Tuning a nanobody against a Nicotiana F-box protein

The target is the F-box/FBD/LRR-repeat protein At1g13570-like from Nicotiana, possibly a single domain of it: MSNDDYMGKYLDPWIIFVSKHGIQKLTIHLPDSREYELPYGILTCSSLTHLEVFASAVFKPSDCVKFPNLVSLELEDTQIEFAPKLENLTIDDIDIENLNPIVTSIKHLSLDGSSLKTLAELFHVPADRLVLPQNLQTLKICDLKISVEQFPCALILLRGSSNLYELDLSVAVQVEESDIRELSSYLSKAESHVNEALSMIQKMRVKEFKGSRAEMYLIKLLLAHSPKLEKMIVEQFKNFNSGECIEHLKELISFPRASTKAVIKYL

The starting binder is a nanobody, numbered sequentially along its chain: EVQLVESGGGLVQPGGSLTLSCAASGFLFRVYLMAWYRQAPGKKRELVAYINPGGSTNYMKSVKGRFTISRDNAKNSVYLQMNSLRAEDTAVYYCAAEDNLLREQYWGQGTLVTVSS

All structures and changes in binding described here are computed, not measured.

What happens with glutamate in place of Asn100 and tyrosine in place of Arg103, both in the binder's CDR3 loop? The pair is predicted to weaken binding greatly. In the starting design, Asn100 hydrogen-bonds to the backbone of target Phe123, and Arg103 forms a salt bridge with target Glu196. The variant cannot be placed reliably on the target, so it offers no contacts to explain the loss. The starting sequence remains the working design.

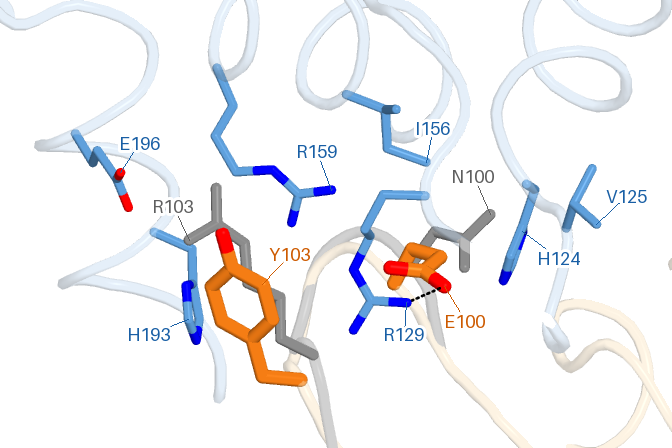
Glutamate in place of Asn100 and tyrosine in place of Arg103 are shown near target His124, Arg159 and Glu196, with old side chains gray, new ones orange and target residues blue. These views use one predicted model apiece and draw its polar contacts as dashes; the text follows the consensus of the predictions, so the two can differ.

How does the binder fare with valine in place of Ser56 in CDR2 and aspartate in place of Arg103? Predicted binding is about the same, and neither mutation is kept. Valine cannot make serine's hydrogen bond to target Glu121. Aspartate gives up the salt bridge to target Glu196, but pairs with target Arg159, whose positive charge previously faced another arginine, and hydrogen-bonds to target His193. These gains and losses may cancel.

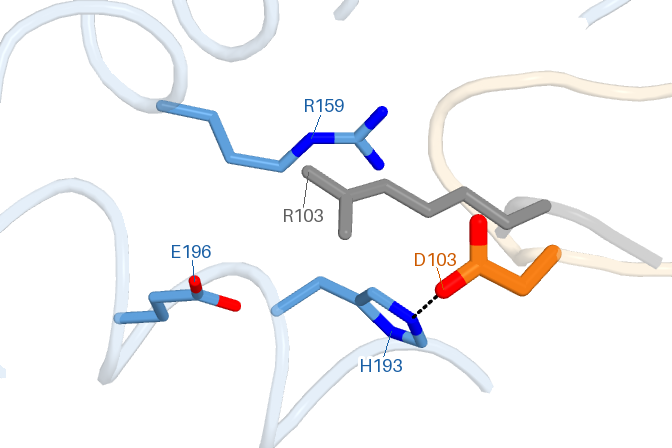
Aspartate in place of Arg103 is shown with target Arg159, His193 and Glu196.

What about isoleucine in place of Asp99 and valine in place of Arg103 in CDR3? The calculation strongly disfavors this variant, and it is dropped. Neither hydrophobic side chain can reproduce the original polar contact, a hydrogen bond from Asp99 to target Tyr186 or a salt bridge from Arg103 to target Glu196. That may matter, but the modelled complex is too uncertain to show what the new residues do.

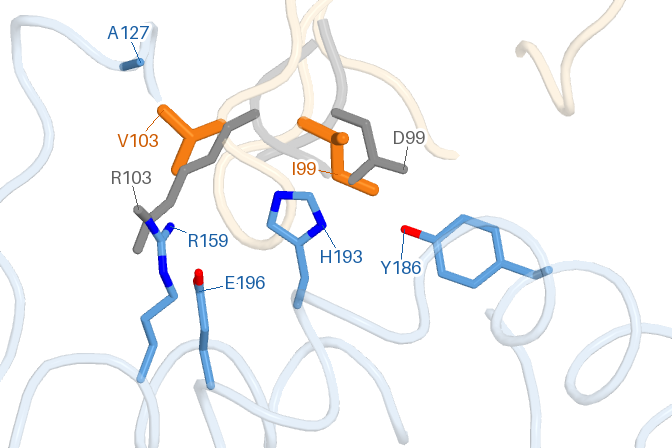
Isoleucine in place of Asp99 and valine in place of Arg103 appear with target Arg159, Tyr186 and Glu196.

What follows from phenylalanine in place of Val31 and valine in place of Leu33 in the binder's CDR1? Together they are predicted to strengthen binding, and both enter the working design. Val31 rests only against target Val148, whereas the phenylalanine also reaches Pro152, Glu182, Leu183 and Tyr186 on the target's helices. Val33 retains leucine's contacts with target His124 and Val125 and adds Pro126. The large ring plausibly covers surface that valine leaves exposed, though either mutation could contribute.

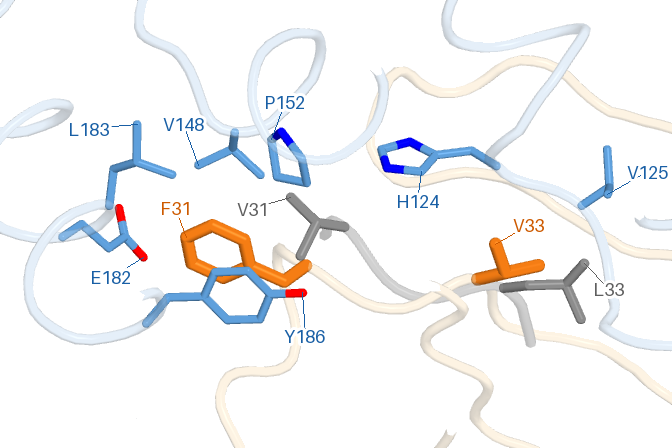
Phenylalanine in place of Val31 and valine in place of Leu33 are drawn with target His124, Val125, Val148, Glu182 and Tyr186.

How do tyrosine in place of Leu28 in CDR1 and phenylalanine in place of Tyr50 in CDR2 affect the binder? They are computed to be roughly neutral and are not carried forward. Tyr28 keeps leucine's contact with target Tyr186 and extends to target Ser185 and Lys189. Phe50 stays against target Val125 and Pro126 and also meets target Ile91, as do binder Leu47 and Tyr59. Extra contacts do not always improve a prediction, and the hydroxyl at position 50 appears dispensable.

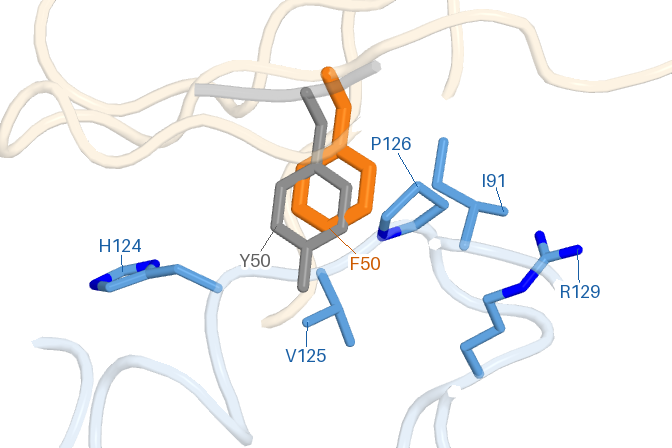
Phenylalanine in place of Tyr50 is shown with target Ile91, Val125 and Pro126.

What comes of serine in place of Phe31 in CDR1 and isoleucine in place of Leu102 in CDR3? Binding is predicted to weaken sharply, so the working design stands. Serine loses the ring's broad packing and only grazes target Tyr186, while binder Arg30 stops packing against target Val148 and Glu182. Ile102 keeps contact with target Ala190 but trades target Tyr186 for His193. Losing the ring is a likely cause, although the branched isoleucine may share the blame.

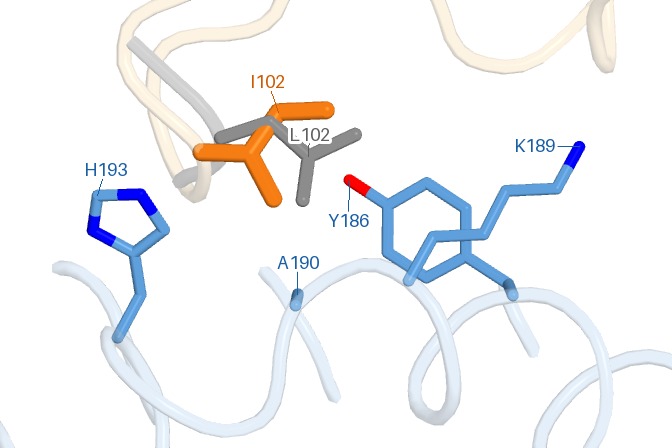
Isoleucine in place of Leu102 appears with target Tyr186, Lys189, Ala190 and His193.

What does serine in place of Asn58 in CDR2 do? The calculation finds little difference, and Asn58 stays. Both small polar side chains only brush target Arg129, which suggests that this position lies at the rim of the interface, where a mild substitution has little to disturb.

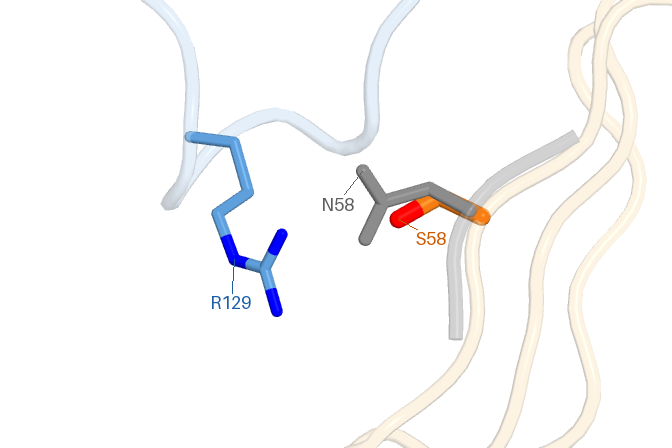
Serine in place of Asn58 is drawn beside target Arg129.

How does leucine in place of Arg30 in CDR1 compare? Predicted binding hardly moves, and the working design keeps its arginine. Arg30 forms salt bridges with target Asp179 and Glu182 and lies against target Val148. Leucine retains only a nonionic contact with Glu182, and binder Leu101 loses touch with target Pro152. The contacts alone would suggest a loss; perhaps these salt bridges are worth little because water competes for the charges.

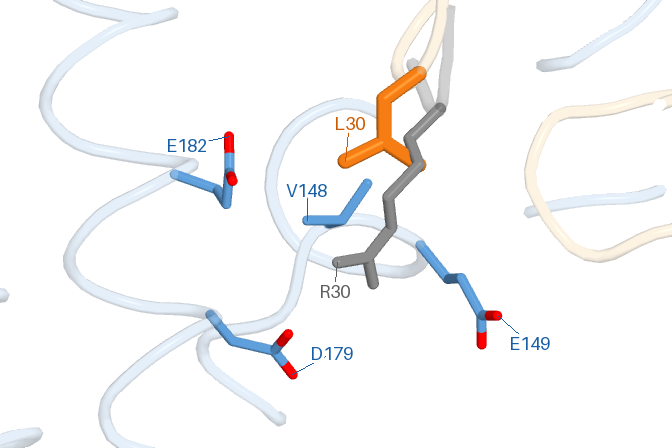
Leucine in place of Arg30 is shown with target Val148, Glu149, Asp179 and Glu182.

What if CDR3 carries aspartate in place of Glu98 and phenylalanine in place of Leu101? This variant is computed to be favorable and becomes the working design. Leu101 sits in a largely hydrophobic pocket between target helices, lined by Pro152, Leu155, Ile156, Tyr186, Ala190 and His193. Phenylalanine keeps those contacts and the backbone hydrogen bonds to target Arg159 and His193, and also reaches target Leu187 and Val194. The shorter Asp98 still touches target Pro126 but loses a hydrogen bond to the backbone of target Ala127, and binder Arg30 and Phe31 shed some packing. Better filling of the pocket is the likeliest explanation, though the two mutations are not tested separately.

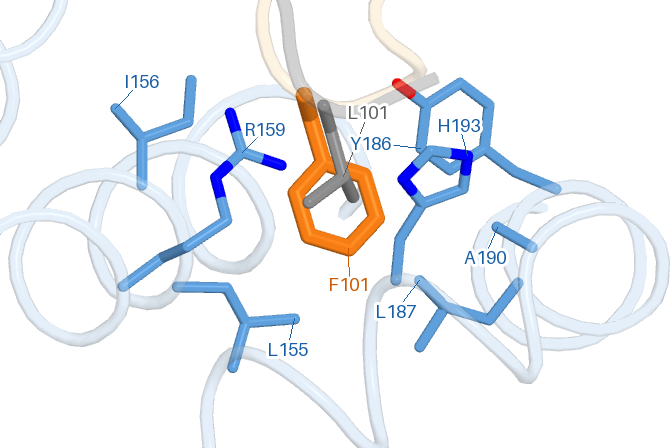
Phenylalanine in place of Leu101 appears among target Leu155, Ile156, Tyr186, Leu187, Ala190 and His193.

What is the effect of valine in place of Phe31 and leucine in place of Val33, which restores the original CDR1? The reversal is disfavored by the calculation, so Phe31 and Val33 remain. Val31 touches target Val148 but no longer target Glu182, and binder Asp98 loses its contact with target Pro126. Either residue at position 33 meets target His124, Val125 and Pro126, which hints that position 31 matters more.

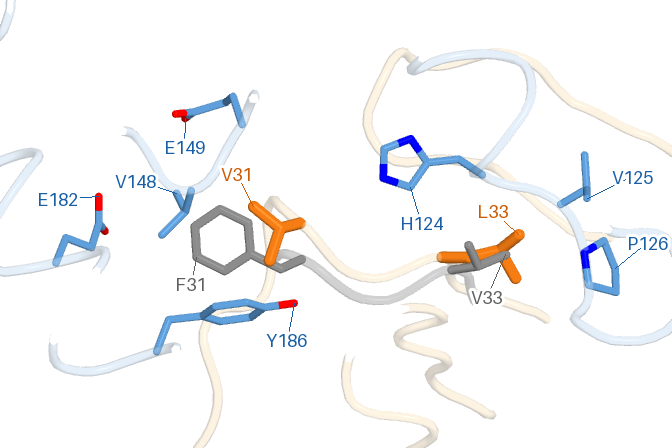
Valine in place of Phe31 and leucine in place of Val33 are drawn with target His124, Val125, Pro126, Val148 and Glu182.

What does isoleucine in place of Asp99 in CDR3 do on its own? It is computed to be highly unfavorable and is set aside. Isoleucine still lies against target Tyr186 but cannot hydrogen-bond to it, and the backbone of binder Phe101 loses its bond to target His193. The polar link to Tyr186 may therefore help position the loop. Its loss could also account for the earlier result with isoleucine at 99 and valine at 103.

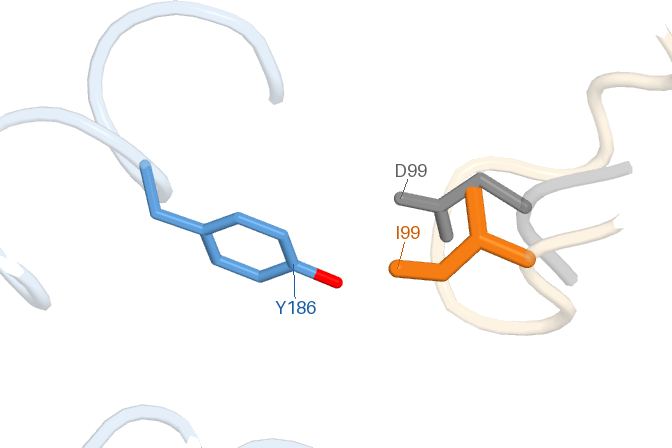
Isoleucine in place of Asp99 is shown beside target Tyr186.

How about alanine in place of Pro53 in CDR2 with asparagine in place of Asp99? The calculation leaves binding essentially unchanged, and neither is adopted. Alanine loses proline's contact with target His124. Asparagine no longer packs against target Tyr186 but preserves the hydrogen bond to it. Set beside the isoleucine result, this suggests that position 99 needs that hydrogen bond more than it needs a negative charge.

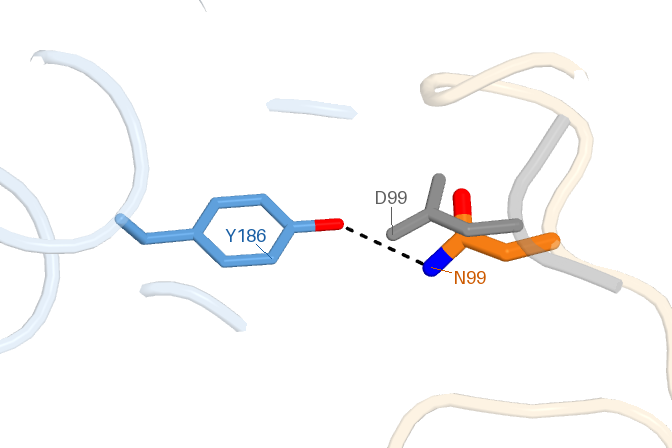
Asparagine in place of Asp99 appears with target Tyr186.

What happens when CDR3 has valine in place of Asn100 and glycine in place of Leu102? The variant is predicted to weaken binding severely and is discarded. Asn100 hydrogen-bonds to the target backbone at Phe123 and Val125, and through its own backbone to target Arg159. Valine merely rests against target His124 and Ile156. Glycine keeps the backbone bond to target His193 but loses leucine's packing with target Tyr186 and Ala190. The binder shifts, and its Phe31 and Phe101 also lose contacts. Missing hydrogen bonds and a more flexible loop could both be responsible.

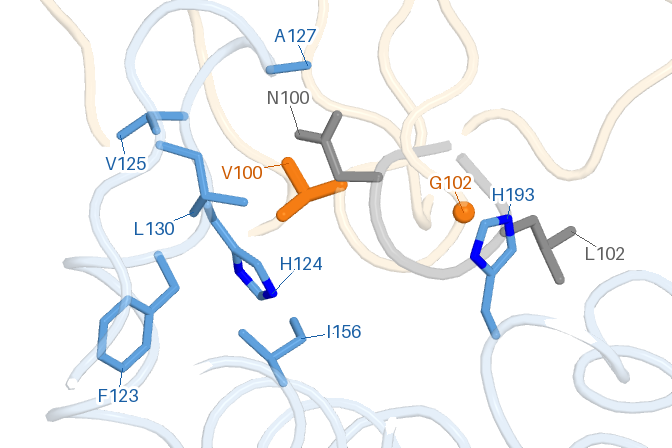
Valine in place of Asn100 and glycine in place of Leu102 are shown with target Phe123, His124, Val125, Ile156 and His193.

How does the binder respond to serine in place of Tyr50 in CDR2 and serine in place of Asp98 in CDR3? This pair is heavily disfavored by the calculation, and the working design is unchanged. Tyr50 covers target Val125 and Pro126, and Asp98 also touches that proline. Ser50 only skims target His124, while Ser98 makes no lasting contact. The serines seem too short to cover this target loop, though their separate costs are unknown.

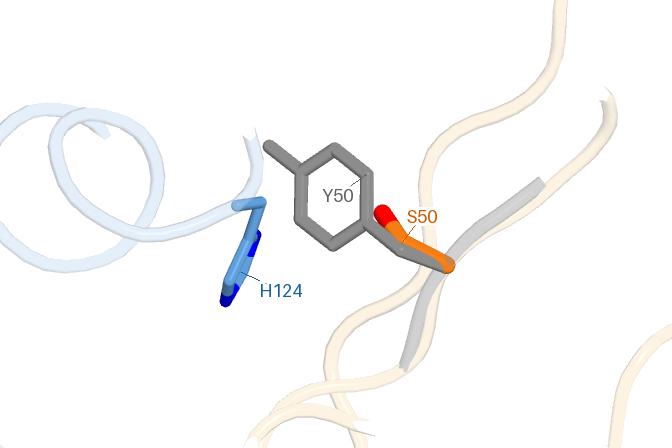
Serine in place of Tyr50 is drawn near target His124, with the previous binder overlaid on the new pose.

What results from arginine in place of Gln105 in CDR3? This mutation is predicted to strengthen binding and joins the working design. Glutamine scarcely reaches target Ala127, whereas the longer, positively charged arginine forms a salt bridge with target Asp128. Binder framework residue Tyr37 now also meets Asp128, and binder Asp98 packs against Ala127 and hydrogen-bonds to its backbone. The gain belongs to this single mutation, probably through both the charge pair and the closer fit around it.

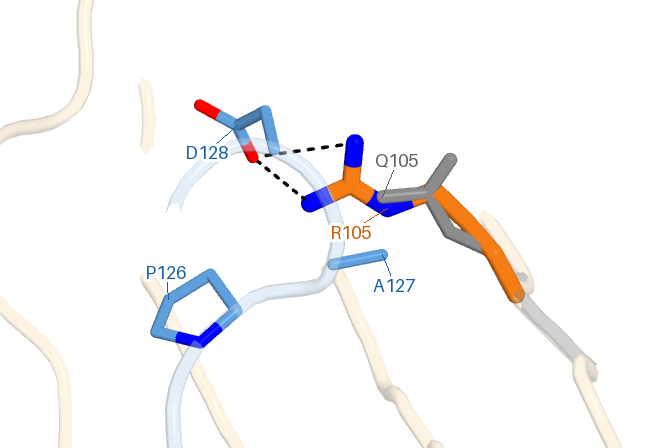
Arginine in place of Gln105 is shown with target Pro126, Ala127 and Asp128, with the previous binder overlaid on the new pose.

What do asparagine in place of Thr57 in CDR2 and glutamate in place of Phe101 in CDR3 bring? They are computed to be very unfavorable and are not kept. Neither residue at position 57 makes a consistent target contact. Glu101 hydrogen-bonds to target His124 and still touches target Pro152 and Ile156, but loses the rest of the pocket, while binder Arg30, Phe31 and Ser56 give up contacts too. The probable cause is a charged group, costly to strip of water, where a nonpolar ring fits.

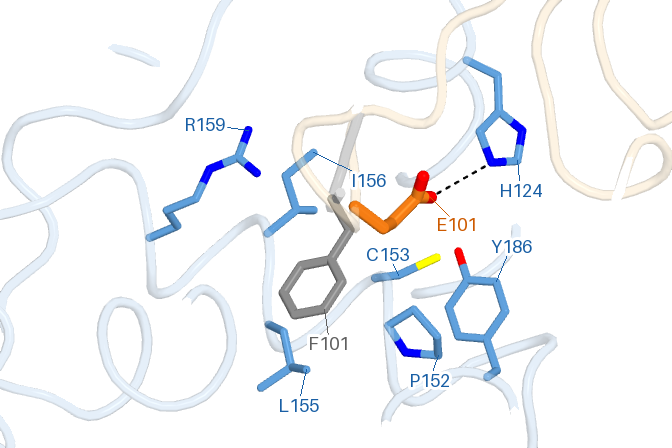
Glutamate in place of Phe101 appears with target His124, Pro152, Leu155, Ile156 and Tyr186.

The best design overall has phenylalanine in place of Val31, valine in place of Leu33, aspartate in place of Glu98, phenylalanine in place of Leu101 and arginine in place of Gln105. It is predicted to bind far better than the starting nanobody, and its interface is modelled with confidence.

Its sequence is: EVQLVESGGGLVQPGGSLTLSCAASGFLFRFYVMAWYRQAPGKKRELVAYINPGGSTNYMKSVKGRFTISRDNAKNSVYLQMNSLRAEDTAVYYCAADDNFLRERYWGQGTLVTVSS

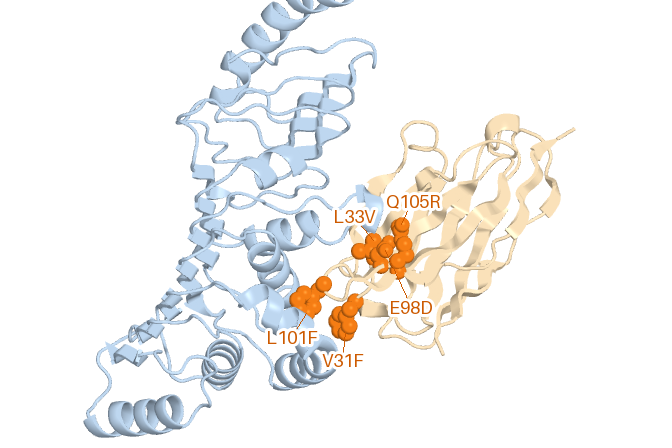
The whole final complex is shown with the target pale blue, the binder pale orange and the side chains that differ from the start as orange spheres.

For this target, the predictions favor a binder anchored by CDR3. They favor a large hydrophobic residue at 101, with phenylalanine in the best design filling the pocket between the target's helices. Beside it, they point to a hydrogen-bonding aspartate or asparagine at 99 for target Tyr186, asparagine at 100 for the backbone of target Phe123 and Val125, and leucine at 102 against target Tyr186 and Ala190. Arginine at 105 adds a favorable pairing with target Asp128. Outside CDR3, they favor phenylalanine at 31 together with valine at 33, and an aromatic ring at 50 that, along with Asp98, covers the target loop around Pro126.

The calculation tolerates the substitutions tried at binder positions 28, 30, 53, 56 and 58, as well as aspartate at 103, without rewarding them. It argues most directly against a nonpolar residue at 99. On the evidence of paired mutations, it also warns against putting a charge at 101, replacing Asn100 or Leu102, and shrinking the rings at 31 and 50.